Edits to a minibinder against RNA polymerase subunit sigma-70

The target was RNA polymerase subunit sigma-70 from unclassified Bacteroidota, possibly a single domain of it.

Target sequence: MLSGDTQAFRDLYHLHSTSAWNMAMYVCANETLAKDAVQNSFTSVFKYLSSFRFDSSFKTWLLRIVHNESCRIMKQETKYQWTEYEEELKDWRDITFEAEVPINSKELKHEIANVLVKMKHVEALVLKLFYLEEMSMKEITEIMNCTLGNVKVLLYRARKSFKTWIESSNLAEYNERG

Starting binder: MADPLEDLSGFTAEERAALERAADMVRETDPSDARYIAIFMAVILSKSGDPEKQRIILRYLLSSIR

In silico complex, binder last:
Amino acid sequence: MLSGDTQAFRDLYHLHSTSAWNMAMYVCANETLAKDAVQNSFTSVFKYLSSFRFDSSFKTWLLRIVHNESCRIMKQETKYQWTEYEEELKDWRDITFEAEVPINSKELKHEIANVLVKMKHVEALVLKLFYLEEMSMKEITEIMNCTLGNVKVLLYRARKSFKTWIESSNLAEYNERG
Amino acid sequence: MADPLEDLSGFTAEERAALERAADMVRETDPSDARYIAIFMAVILSKSGDPEKQRIILRYLLSSIR
Repeated sequence: MLSGDTQAFRDLYHLHSTSAWNMAMYVCANETLAKDAVQNSFTSVFKYLSSFRFDSSFKTWLLRIVHNESCRIMKQETKYQWTEYEEELKDWRDITFEAEVPINSKELKHEIANVLVKMKHVEALVLKLFYLEEMSMKEITEIMNCTLGNVKVLLYRARKSFKTWIESSNLAEYNERG
Repeated sequence: MADPLEDLSGFTAEERAALERAADMVRETDPSDARYIAIFMAVILSKSGDPEKQRIILRYLLSSIR
């Protein structure tokens, strides 16, 4: 790779490393596994960057690679499959990747984290991609390798699931405003 | 929309832009779900953990519900 390509890669890394990290943590919920997923993903990006031109956004392409690598690692390390991944609701409330939420156990952020842990992982993932990463439904189909119909159903279910868990949580009083 | 009387002077331009994009998402969400999405977005946008800033963000987003 030419030195100019190395600098371009470094610039892309700095621009997108936070989104890549967030994506890996959304799937892995484990800092060590997420680090592996991100490292492997950027190795793939570095290898294929020169052949990736004039396609969808770089961010969408990157997040697809990170999603696939994260799922592969989870399948190998936890014997998860995509569908089994949806069925298993583990307590993922280890807040190491959310280090900026140390202030109060009753705070809004802690309660949201509790809700997201109780949701099916795929539904929580779609919710985060759509609202946090601001990905369109079309972009989510590319990232998760699924259909637009699948994304619509998952997003609908994610919203309803989130509503159900919020209503059973300490955040119910926020629902009464308005 | 009547501007909510929230004081955004403590927000950077980048933060205000992110808040307005979140408000657009809330406006586009079915009203039966929009309140919960507003709560979700408020937590995420409040990186500093400042409770006052978080409350301002939440009120702004709730005011965006159709």

All structures and binding outcomes here came from prediction, and none was measured.

When M25I was modeled in the binder's second helix, the complex was destabilized relative to the start. The edit replaced a flexible hydrophobic side chain with a shorter, branched one. Neither design docked convincingly, so no contact could explain the difference.

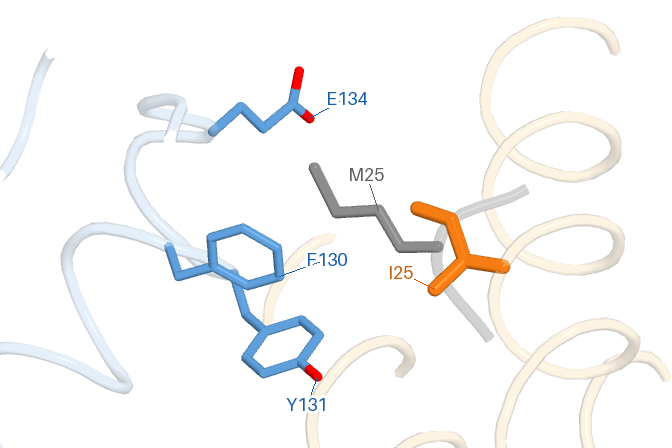
M25I with target F130, Y131 and E134, showing the old side chain in gray, the new one in orange and target residues in blue. In every panel, a dashed line is a polar contact in that particular model; only those that persist from model to model count as bonds in the text.

The next change was F40D, in the third helix, and the predicted outcome was a decline. Aspartate put a small charged group in place of an aromatic ring, though the placement of both designs was too uncertain to say what either touched.

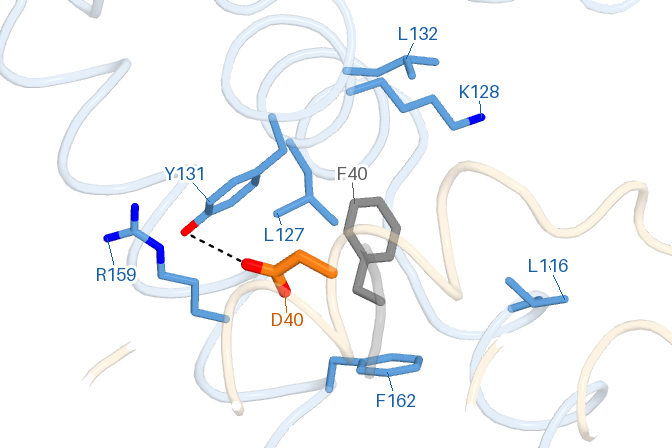
F40D with target L116, L127, K128, Y131, L132, R159 and F162.

Bottom line on S32R: poorer predicted binding. A small polar loop residue became long and positive, and the binder still had no dependable position on the target.

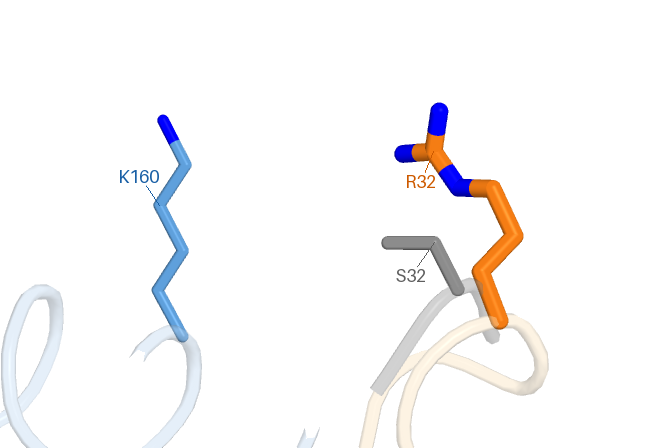
S32R with target K160.

Against the target, I37L made for a worse binder in the model. This third-helix edit kept size and hydrophobicity and only moved a branch point. No reliable contacts accounted for the decline.

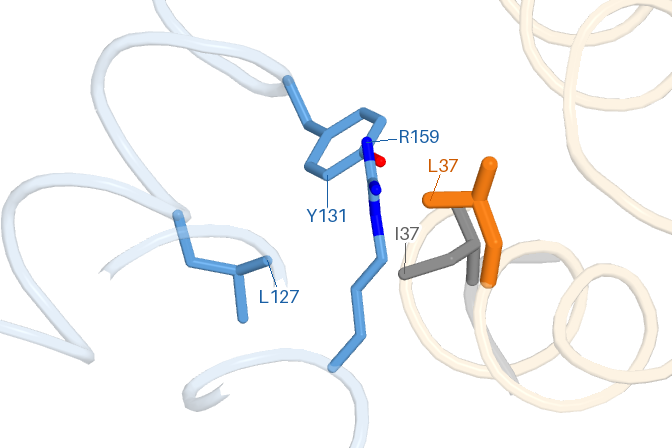
I37L with target L127, Y131 and R159.

T29Y made predicted binding weaker. It put a large aromatic ring in the loop after the second helix, without settling the binder on the target.

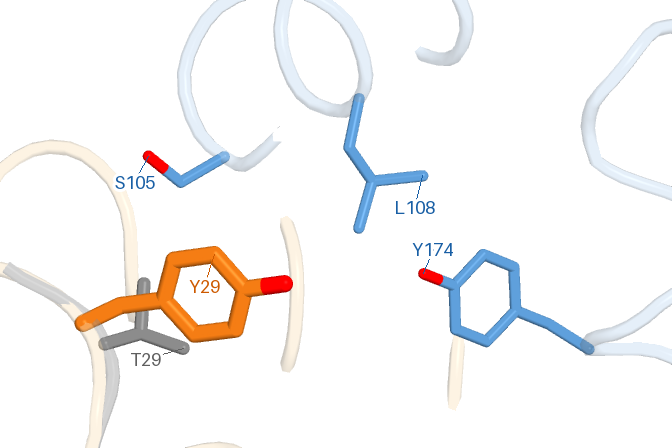
T29Y with target S105, L108 and Y174, the earlier binder overlaid on the variant's pose.

The F40I variant's modeled binding underperformed the running best, still the starting design. Isoleucine retained the hydrophobic character that aspartate had removed, so charge alone seemed unlikely to explain the declines here. The docking remained unresolved.

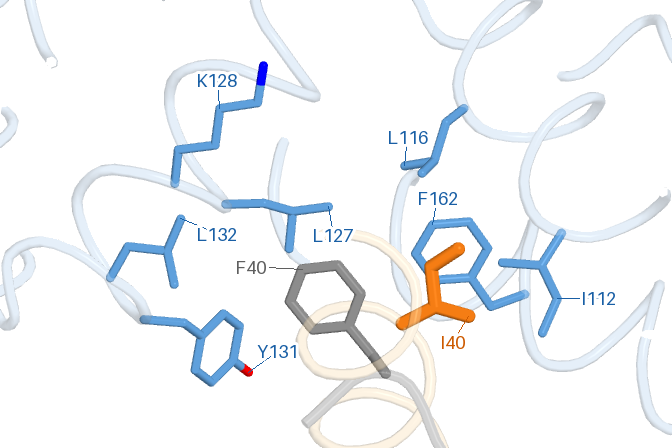
F40I with target I112, L116, L127, K128, Y131, L132 and F162.

When D33R/K47R/L62E was modeled, the complex was destabilized. The edits reversed a charge in the third helix, kept a positive charge in the following loop and made a fourth-helix leucine acidic. With no trustworthy interface, their effects could not be separated.

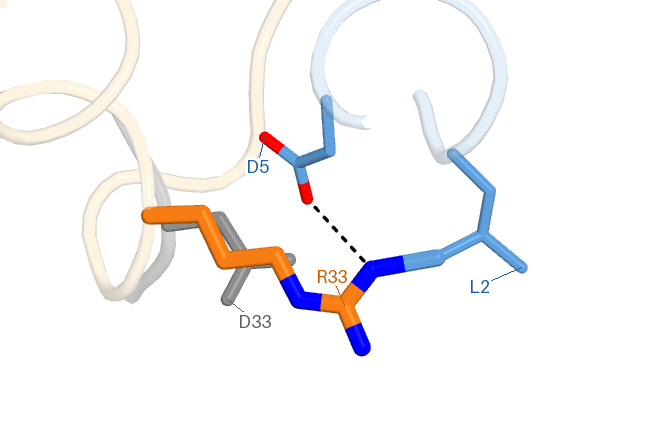
D33R with target L2 and D5, the earlier binder overlaid on the variant's pose.

The binder was next given F40A, and predicted binding declined. Alanine suits a helix but offers little surface for packing. Every replacement tried for F40 had now fared worse, suggesting that the large ring was useful, although no firm structure showed why.

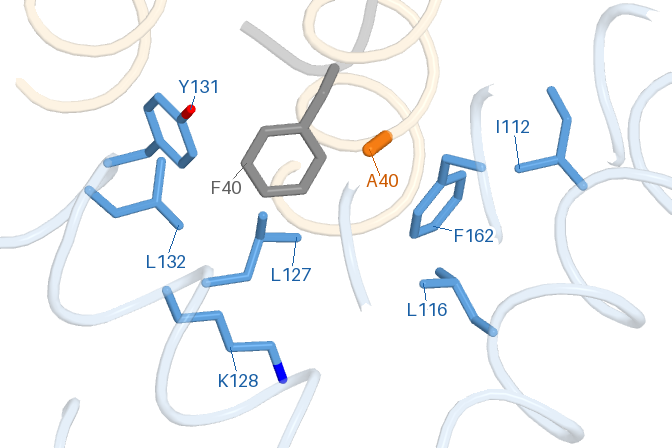
F40A with target I112, L116, L127, K128, Y131, L132 and F162.

Bottom line on R35V/Y36T/I44V: poorer computed binding. All three edits put smaller, beta-branched residues in the third helix. Lost surface or a less stable helix might have contributed, but the docking was uncertain and no edit was isolated.

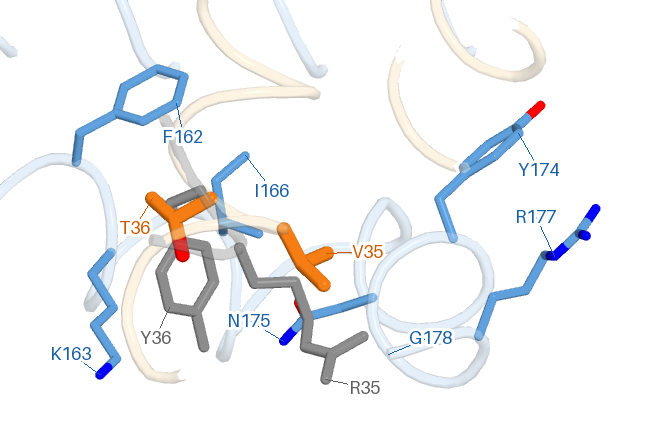
Y36T and R35V with target F162, K163, I166, Y174, N175, R177 and G178.

Y36L made for a worse predicted binder. Like threonine before it, leucine lacked tyrosine's aromatic ring and its long reach to a hydroxyl. Again there were no credible contacts to compare.

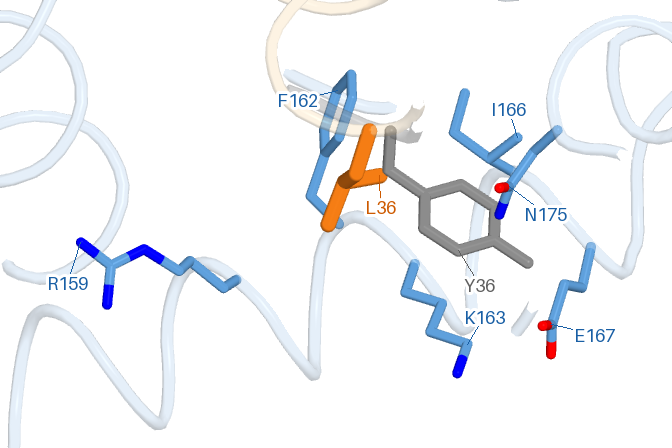
Y36L with target R159, F162, K163, I166, E167 and N175.

R21L/R35K/I37L made modeled binding weaker. It removed a positive charge from the second helix, shortened a basic side chain in the third and repeated I37L, which had already done worse alone. The pose stayed uncertain, and the starting design remained the running best.

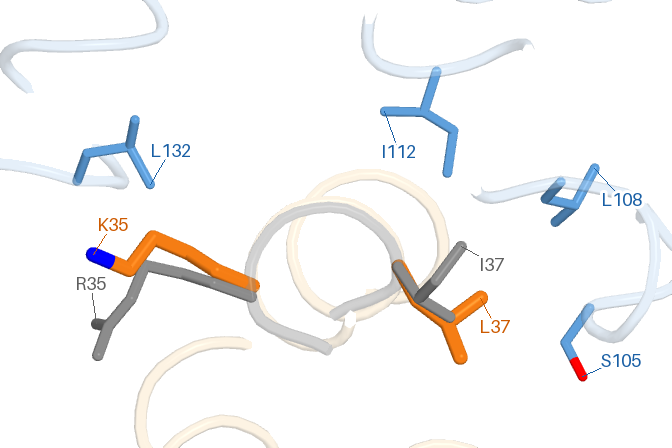
R35K and I37L with target S105, L108, I112 and L132, the earlier binder overlaid on the variant's pose.

The M25R variant's predicted binding far outperformed the running best, and the binder now took a well-defined position on the target. From the second helix, R25 lay against target F130 and Y131 and hydrogen-bonded to the backbone of target E134. Arginine has a long stem that can rest on aromatic rings and a tip that donates hydrogen bonds. Methionine and isoleucine offer only nonpolar surface, so the polar tip probably made the difference. M25R was carried forward.

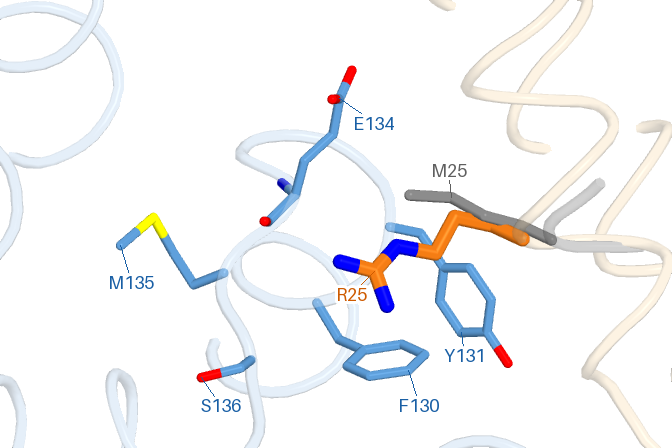
M25R with target F130, Y131, E134, M135 and S136.

When I39F was modeled on that background, the complex was stabilized. In the third helix, I39 had touched only target N175. F39 kept that contact and reached target I112, I166, L171 and Y174, suggesting that the larger ring filled a hydrophobic patch beyond isoleucine's reach. A backbone hydrogen bond between binder S32 and target K163 was lost, but the net result was favorable and I39F was kept.

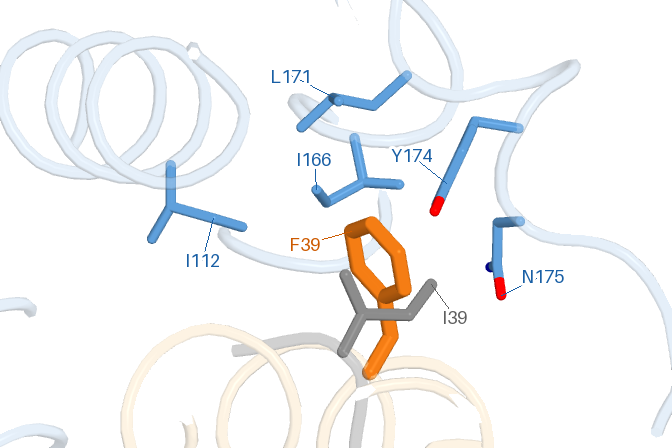
I39F with target I112, I166, L171, Y174 and N175.

The next change was A18R, and the predicted outcome was an improvement. A18, in the second helix, had made no persistent contact with the target. R18 hydrogen-bonded to the backbone of target Y131 and L132 and lay against target E134, forming a salt bridge with it. Exposed backbone carbonyls beside an acidic side chain, where a target helix ends, likely suited a long, positive donor. The bond between binder S32 and target K163 also returned. A18R joined the running best.

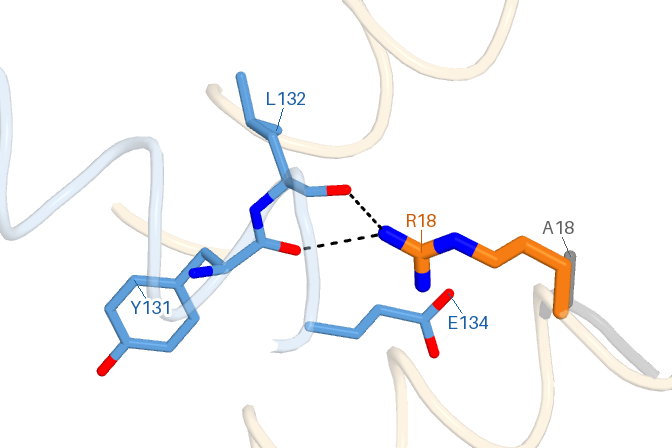
A18R with target Y131, L132 and E134.

Bottom line on I44E/S48D/L58F: improved predicted binding. In the third helix, I44 had packed against target L132, and E44 touched both L132 and I112, presumably through its nonpolar stem, since no salt bridge appeared. Loop position 48 had no lasting target contact as serine or aspartate. In the fourth helix, L58 had also lacked one, whereas F58 rested on target N175.

Elsewhere, binder R35 gained a backbone hydrogen bond to target N175, binder F40 met target Y131, and binder L62 met target G178. The binder may have seated more closely overall, but no single edit could be credited. All three were kept.

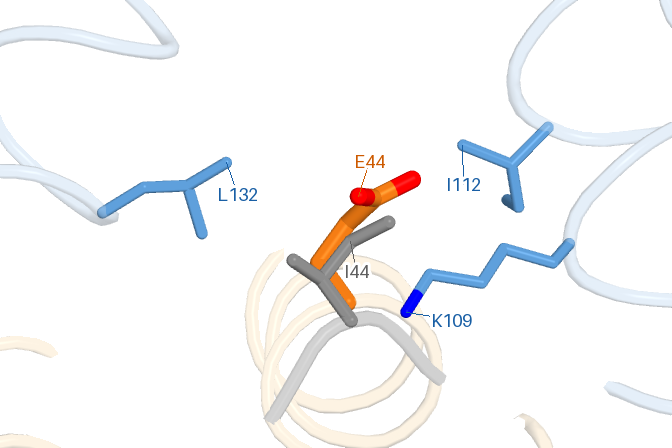
I44E with target K109, I112 and L132.

The best design overall was M25R/I39F/A18R/I44E/S48D/L58F, with a confidently modeled interface and far better predicted binding than the start.

Final binder: MADPLEDLSGFTAEERARLERAADRVRETDPSDARYIAFFMAVELSKDGDPEKQRIIFRYLLSSIR

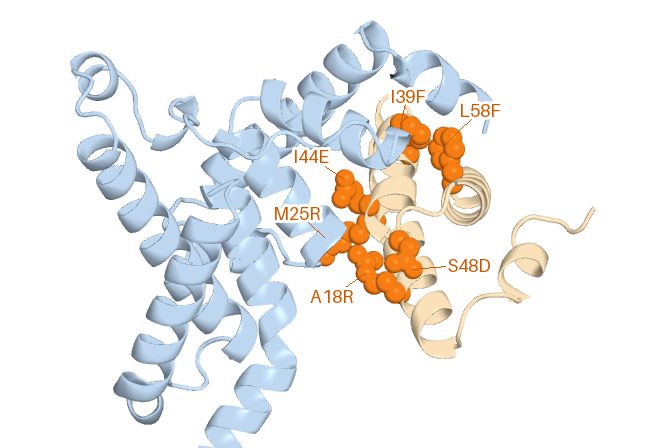
The final complex, with the target in pale blue, the binder in pale orange and side chains that differ from the start as orange spheres.

The predictions favored a binder that laid large hydrophobic side chains from its third helix across the target's helices. Binder F39 covered target L108, I112, I166, L171 and Y174, while binder F40 covered target I112, L116, L127, Y131, L132 and F162. Binder Y36 packed among target F162, K163 and I166 and hydrogen-bonded to target E167. Binder I37, M41, V43 and E44 extended this packing surface.

Around target F130 to M135, the models favored long, positive hydrogen-bond donors. Binder R25, the edit with the largest predicted gain, bonded to the backbone of target F130 and M135 in the final complex, and binder R18 and R21 both formed salt bridges with target E134. Nearby, binder T29 hydrogen-bonded to target Y131, and binder S32 and D33 engaged target K160. On the other flank, binder R35, F58, R59 and L62 met the target's tail from N175 to G178.

The predictions argued against replacing binder F40 or Y36 with smaller, nonaromatic residues, and against a purely hydrophobic side chain at position 25. They also disfavored leucine at 37, tyrosine at 29 and arginine at 32, where it would plausibly face the like charge of target K160. Those substitutions were all tried before the binder had a settled pose, so the final contacts offered only likely reasons for avoiding them.